# Refining a minibinder against a Bet v I/Major latex protein domain-containing protein

The target is a Bet v I/Major latex protein domain-containing protein from Pentapetalae.

Target sequence: MASKLEVDVEVKCNAEKYWESIRDSNTIFPKAFPDQYKCIKVLEGDGKSVGSVRHITYGEGSPLVKESEERVDIVDEADKKVSYSVIGGDLLKYYKNFKATLVITPKGDGSLVKWTCDFEKASAEIPDPNVIKEFAVKNFIELDDYIHKTMQA

Starting binder sequence: SEQEEEDEELFRFTREDHKELQEEHREEYPSYVQLFKKDGKYVIRVRRYSDGKVLAETVAESISEALFLIKLRGYGAVEELLERVKRRQ

Backbone model:
């Protein structure tokens, strides 16, 4: 049975600027958050377009597995929507068909970041992936802070 | 100094515990984990070996969830580590 988690995160950056930063995350995240993202390598494609594959090496400050591979499934520039699937790494031992979607919409002077994931637990005793949701929320808030710090420098 | 306000510490996976259990993997695993019971929940705190900096904290609602989260981070011998910590208490 397929399951879903959702969260909304309000950020201060306008939607266009935040979207640009999300689209550059392969470069920004290891630079800005080295304790969480040790390295991101593009394995196929340009790392941004549909069909691109990236390999993530997480840092020791990440609550997740040591590494993962992700494929970009959807990029909608008009709706500021991107989705990806986890296609490699130890997360798949616990959560099958893990897919995440991010949509950024304007809200006041800032933005609303809507994050969802779809998954199937490998067995009933495995917890819902709230740790992944919380990590995503932390990333979105810290990215917002990073953008503001670099804009004000 | 760090201030600890934990009501009941269940386990503390110190640098020494990691050395004993994960000796052949120490270079690949530059952090260690602490497990506390706090306010009816379980706190998993990860620290860097070199300076003790807190790199992450995660909260679990049960001991089984806490052990899962420790295992998820790649601590493949989590049950053995806990057994060694218990023998020291």
């Amino acid at each position: 049975m397929a399951s879903k988690l959702e969260v909304d995160v309000e950020v201060k950056c306008n939607a266009e600027k935040y979207w640009e930063s999300i689209r550059d995350s392969n470069t920004i995240f290891p630079k800005a958050f080295p304790d969480q993202y040790k390295c991101i390598k593009v394995l196929e494609g340009d790392g941004k377009s549909v069909g691109s594959v990236r390999h993530i090496t997480y840092g020791e400050g990440s609550p997740l597995v040591k590494e993962s591979e992700e494929r970009v499934d959807i990029v909608d520039e008009a709706d500021k929507k991107v989705s990806y699937s986890v296609i490699g790494g130890d997360l798949l031992k616990y959560y099958k068909n893990f897919k995440a979607t991010l949509v950024i919409t304007p809200k006041g002077d800032g933005s609303l970041v809507k994050w969802t994931c779809d998954f199937e637990k490998a067995s009933a005793e495995i917890p819902d992936p709230n740790v992944i949701k919380e990590f995503a929320v932390k990333n979105f808030i810290e990215l917002d802070d990073y953008i503001h710090k670099t804009m004000q420098a | 100094s760090e201030q600890e306000e934990e009501d009941e510490e269940l386990f503390r996976f110190t640098r020494e515990d990691h050395k004993e259990l994960q000796e052949e993997h120490r270079e690949e695993y530059p952090s260690y984990v602490q497990l506390f019971k706090k306010d009816g929940k379980y706190v998993i705190r990860v620290r860097r070996y070199s300076d003790g900096k807190v790199l992450a904290e995660t909260v679990a609602e049960s001991i089984s969830e806490a052990l899962f989260l420790i295992k998820l981070r790649g601590y493949g011998a989590v049950e053995e580590l806990l057994e060694r910590v218990k023998r020291r208490q």

All structures and outcomes here are computed predictions, and none is an experimental measurement.

## The binder's sheet and second helix

The first step makes the binder replacements K53E, L55Y and L72V, and the variant ranks far lower than the start. Originally, K53 forms a salt bridge with target D35, L55 rests against target E60, and L72 lies on target V65 and Y94. The variant cannot be placed reliably. Glutamate could repel D35 and valine may fall short of the hydrophobic surface, but neither effect is isolated.

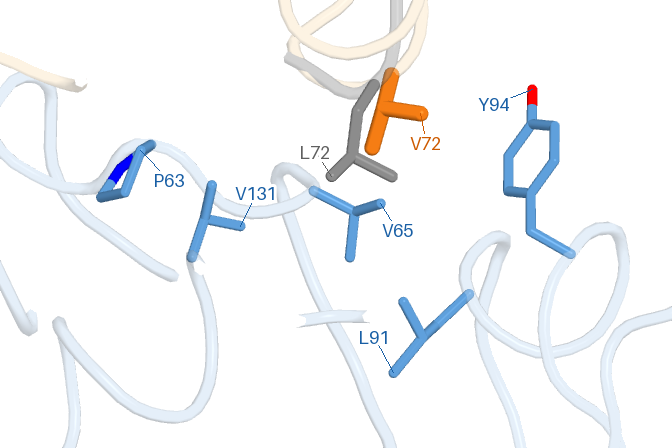
Binder L72V near target V65, L91 and Y94, with the old side chain gray, the new one orange and target residues blue. Here and below, any dashes link polar atoms that lie close in one sampled model; some don't hold up in repeat predictions, and the text doesn't count them.

With V43Y, A56N and A66L, the design ranks higher and becomes the running best. Binder positions 43, in strand 2, and 66, in helix 2, have no persistent target contact before or after. In strand 3, N56 sits against target G61 as alanine did. Elsewhere, binder L55 gains contact with target D35 and a backbone hydrogen bond to target Q36, while binder R73 reaches target L64. This suggests a subtly better seating, for which no single replacement can take credit.

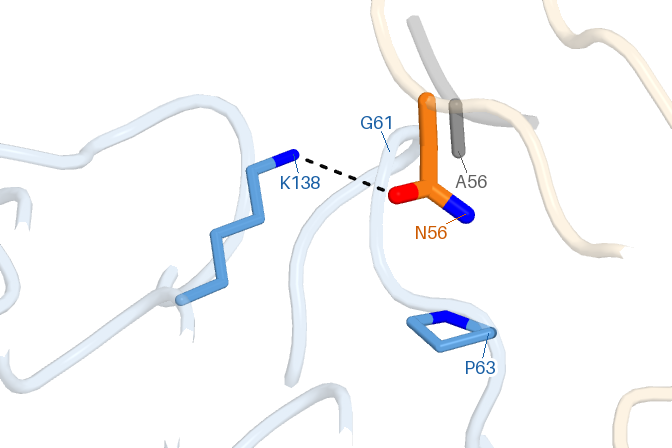
Binder A56N with target G61, P63 and K138.

Next come L55I, F68M and R73Y, which rank far lower than the new running best. In helix 2, F68 had nestled among target Y94, Y95, I126 and P127. R73 had hydrogen-bonded to the backbone of target S62 while lying along P63, L64 and K66. No dependable complex emerges, plausibly because methionine lacks the flat aromatic face and tyrosine cannot reproduce arginine's flexible reach to a backbone carbonyl.

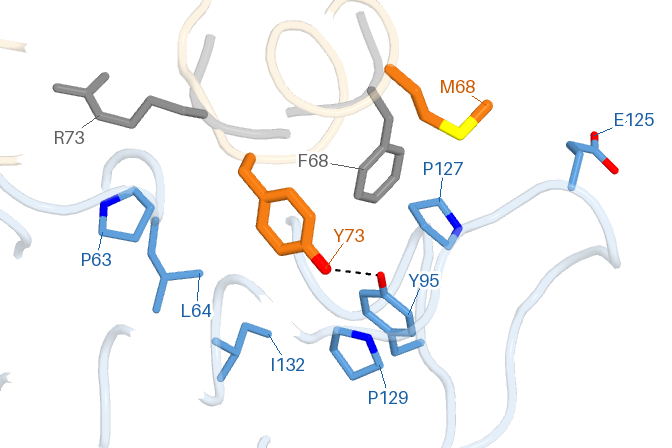
Binder R73Y and F68M with target P63, L64, Y95 and P127.

Y49F, T58V and K71R leave the ranking about level and are not kept. Binder loop position 49 stays out of steady contact, and position 71 only grazes target Y94 with either side chain. In strand 3, V58 settles against target P63, which threonine merely brushed. Binder N56 adds a hydrogen bond to the target G61 backbone, and binder R73 a salt bridge with target E60, yet these extra contacts bring no clear benefit.

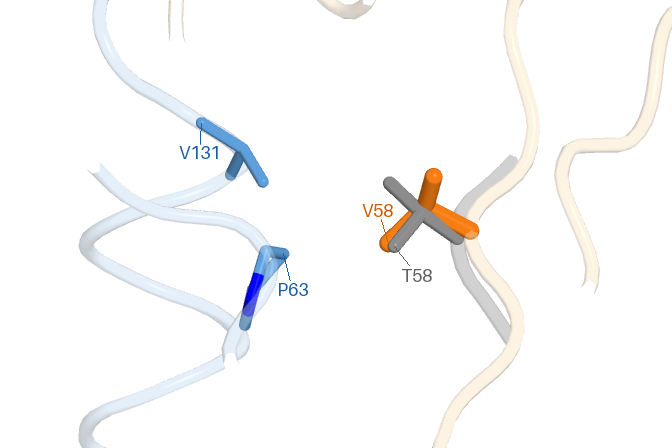
Binder T58V beside target P63 and V131.

A step confined to helix 2, with L69V, K71W and R73Q, ranks far lower. Beforehand, L69 touches target V131, K71 skims target Y94, and R73 holds the target loop around S62. Afterwards the binding arrangement is uncertain. Valine and glutamine both shorten side chains that reached the target, and tryptophan adds bulk at the rim, so any of them could contribute.

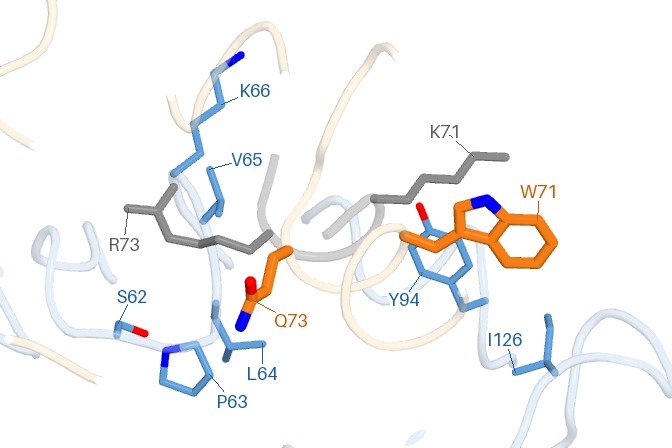
Binder R73Q and K71W with target S62 through K66 and Y94.

Combining K53I, L69F and R73F also puts the design far lower, and its position on the target is unresolved. Isoleucine cannot make the lysine's salt bridge with target D35, and phenylalanine cannot donate the arginine's hydrogen bond to target S62. F69 must also fit a larger ring beside target V131. Hydrophobic bulk appears to be a poor exchange for these polar interactions.

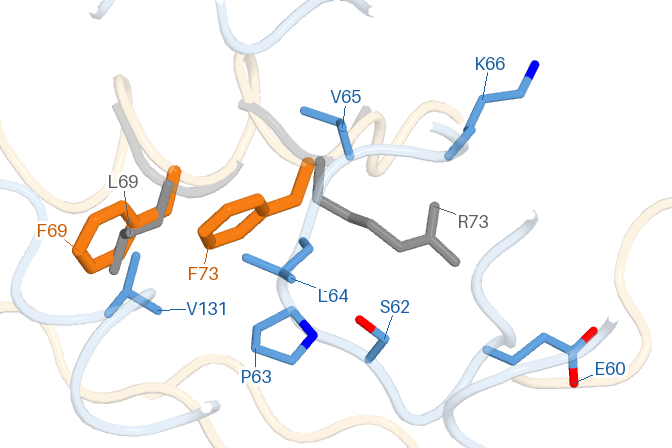
Binder R73F and L69F with target S62, P63, L64 and V131.

The variant carrying V46H, K53M and K71M ranks far lower. In strand 2, H46 hydrogen-bonds to the backbone of target E60, a residue valine hardly reached, and M71 makes a backbone hydrogen bond to target Y94. M53, however, loses hold of target D35. The missing salt bridge may outweigh the new bonds, although shielding a polar histidine from water could carry its own cost.

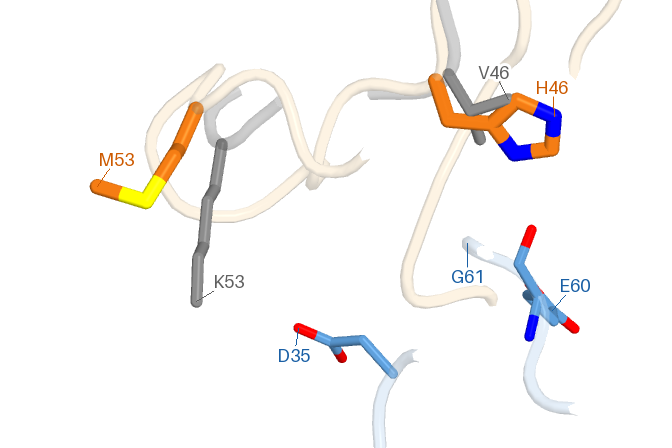
Binder V46H and K53M with target D35, E60 and G61.

R48N, K71T and R73F together send the ranking far lower. Like K53, binder R48 in strand 2 pairs with target D35, and the shorter, neutral asparagine cannot supply that charge. F73 again removes the group that bonds to the target's loop backbone, whereas position 71 has little contact to lose. With no trustworthy placement of the variant, these explanations rest on the old contacts.

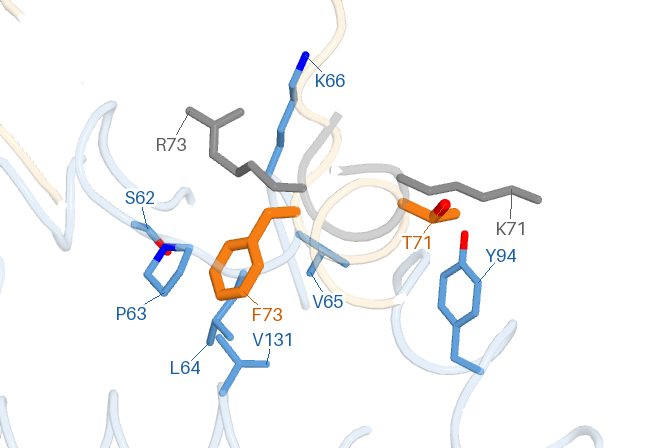
Binder R73F and K71T, overlaid on the earlier design's pose, with target S62, P63, K66 and Y94.

After S31D, F68L and R73G, the design again ranks far lower and has no well-defined docking. S31, in strand 1, had hydrogen-bonded to target E60, so aspartate would bring like charges together. Leucine offers less surface to target Y94 and Y95. Glycine removes the side chain that lay along target P63 and L64, and may loosen the end of helix 2.

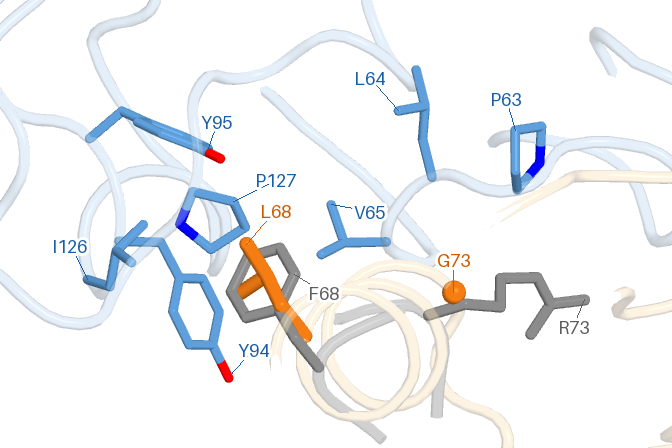
Binder R73G and F68L with target P63, L64, Y94 and Y95.

The set L55M, F68I and L69I ranks far lower too. M55 keeps touching target D35 but loses E60 and the backbone bond to Q36. I68 gives up target Y95, and I69 only brushes target P63 and V131. Binder R48 also loses its salt bridge, and new contacts from binder N56, T58 and E65 do not compensate. Since all the replacements remain hydrophobic, side-chain shape seems to matter here.

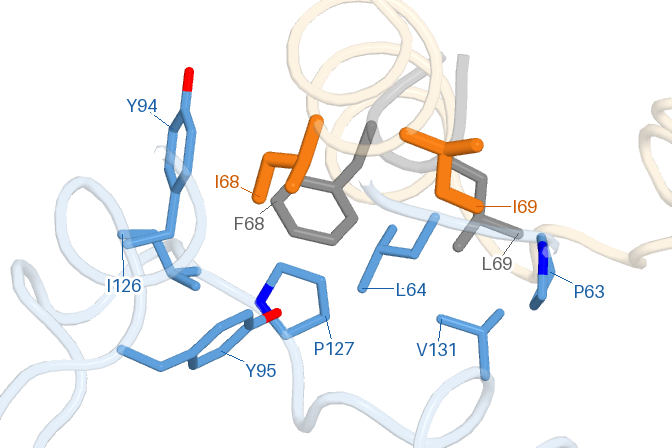
Binder F68I and L69I with target Y94, Y95, P127 and V131.

## The helices behind the contact surface

T14I, D17E and K19E, all in binder helix 1, rank higher and are carried forward. None of these positions has a lasting target contact in either form, so contacts do not explain the gain. Glutamate suits a helix better than aspartate, and the net charge becomes more negative, so an effect on the fold or on long-range electrostatics is possible.

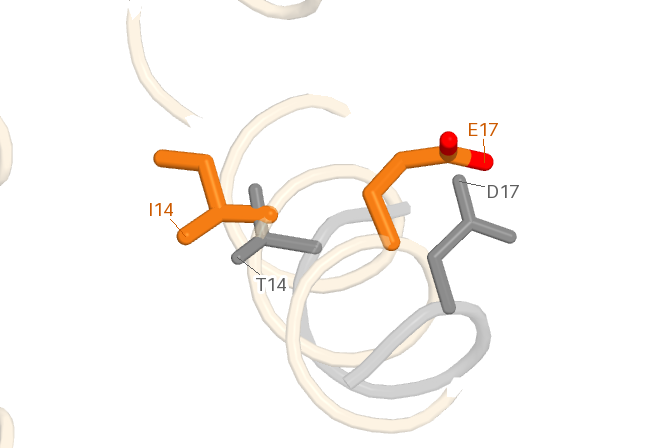
Binder T14I and D17E, with no target residue close enough to draw.

Adding H18F, L67E and V78S moves the design higher again, making it the running best. These positions lie in binder helices 1, 2 and 3 respectively, and none engages the target consistently before or after. They may alter how the helices support the binding face, but the contacts offer no direct explanation.

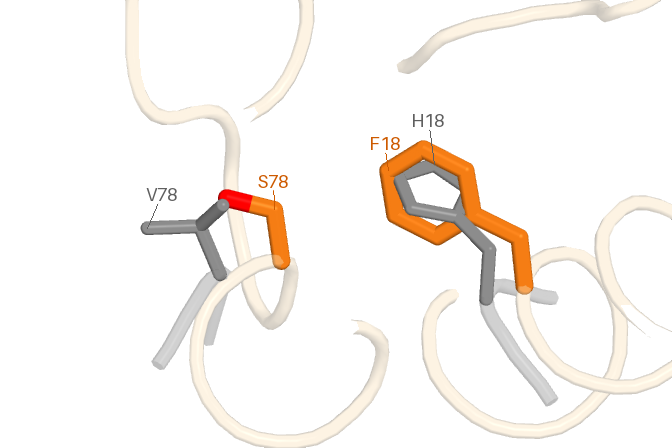
Binder H18F and V78S, with no target residue within drawing range.

## The target's Y94 patch and neighboring loops

With R12E, L66F and L72F, the ranking is essentially unchanged, and the running best stays. Binder positions 12 and 66 remain without steady contacts. F72 keeps target V65 and Y94 and extends to L64, L91, V131 and I132, while binder G74 gains a backbone hydrogen bond to target K66. Binder F68, though, loses target I126. The patch seems to accommodate a larger ring without an evident net reward.

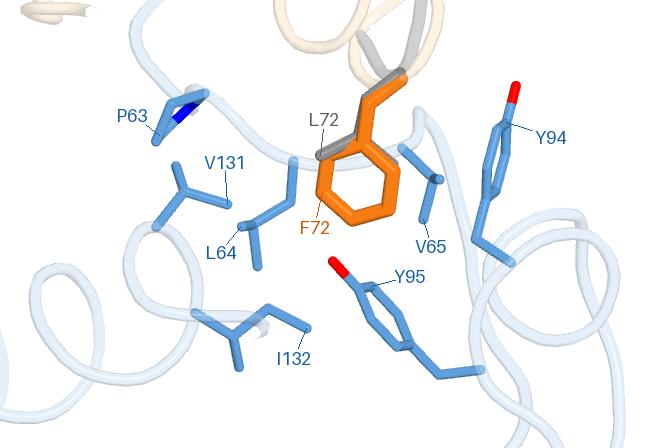
Binder L72F among target L64, V65, Y94, V131 and I132.

S31E, K53R and L69V yield a design that ranks far lower. E31 trades serine's hydrogen bond for a negative charge close to target E60. R53 stays positive but scarcely meets target D35, suggesting that the salt bridge depends on geometry as well as charge. V69 still contacts target V131, and binder R73 gains contact with target K66, so the changes at 31 and 53 are the likelier causes.

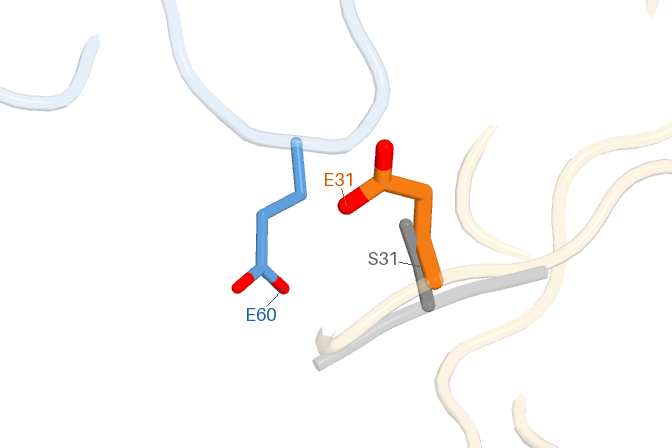
Binder S31E beside target E60.

The adjacent replacements L72Y, R73F and G74E rank far lower. Y72 retains target Y94 but exchanges V65 for L64 and L91. F73 lies against target P63 and V131, without arginine's hydrogen bonds to the E60 and S62 backbone. In the following loop, E74 forms a salt bridge with target K66, which glycine only skirted, but also approaches the like-charged target D90. The disturbance apparently spreads to strand 3, where binder L55 and N56 lose the hydrogen bonds they make in the running best to target Q36 and K138, respectively.

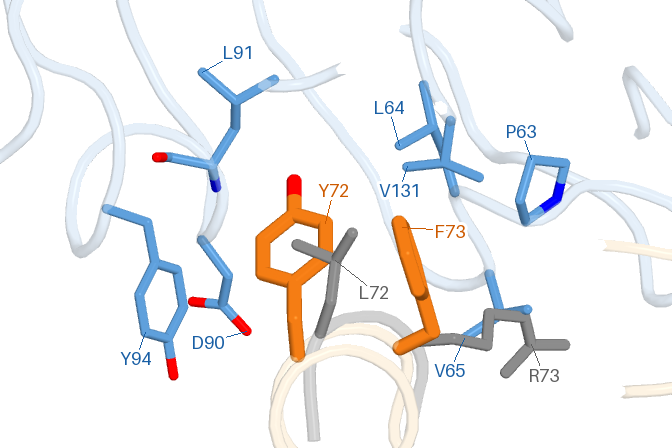
Binder R73F and L72Y with target P63, L64, L91, Y94 and V131.

When V46K, N56Y and K71L are introduced, the design ranks far lower. In the running best, N56 fits against target G61 and bonds to target K138, while V46 and K71 make only glancing contact with target E60 and Y94. The variant has no convincing placement. Tyrosine and lysine may crowd the target loop, even though K46 could in principle attract E60.

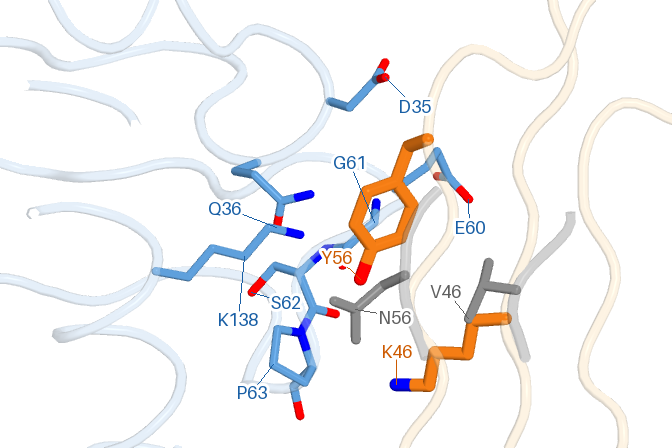
Binder N56Y and V46K, overlaid on the earlier design's pose, with target E60, G61 and K138.

## The whole interface

The best design overall carries T14I, D17E, H18F, K19E, V43Y, A56N, A66L, L67E and V78S. It ranks far higher than the start, and its interface is predicted with confidence.

Final binder sequence: SEQEEEDEELFRFIREEFEELQEEHREEYPSYVQLFKKDGKYYIRVRRYSDGKVLNETVAESISELEFLIKLRGYGASEELLERVKRRQ

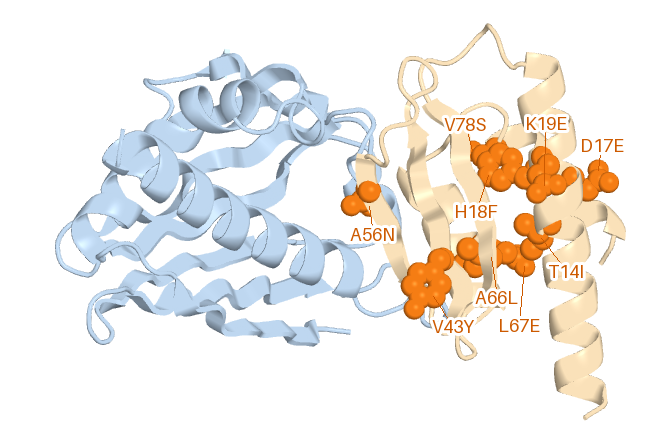
The final complex, with the target pale blue, the binder pale orange and side chains that differ from the start as orange spheres.

The predictions favor a binder that meets the target's acidic loops with positive charges and hydrogen-bond donors: R48 and K53 for target D35, and a small, neutral S31 for target E60, with binder P30 alongside. In strand 3, they favor L55 against target D35, E60 and G61, its backbone bonded to Q36, and a compact residue at 56, where asparagine can also reach target K138.

On helix 2, they favor aromatic F68 against target Y94, Y95, I126 and P127, L69 against target V131, and leucine at 72 against target V65 and Y94, with phenylalanine apparently tolerated there. Binder R73 supplies hydrogen bonds to the target's loop backbone. Despite its proximity to the positive target K66, every variant replacing it ranks far lower, though always with other changes present.

The predictions argue against acids at binder positions 31 and 53, against losing the D35 salt bridges, and against reshaping the side chains at 55, 68 and 69, all inferred from grouped replacements. Extra contacts alone do not ensure better predicted binding. The favored designs preserve the central contact residues and change mostly the scaffold around them.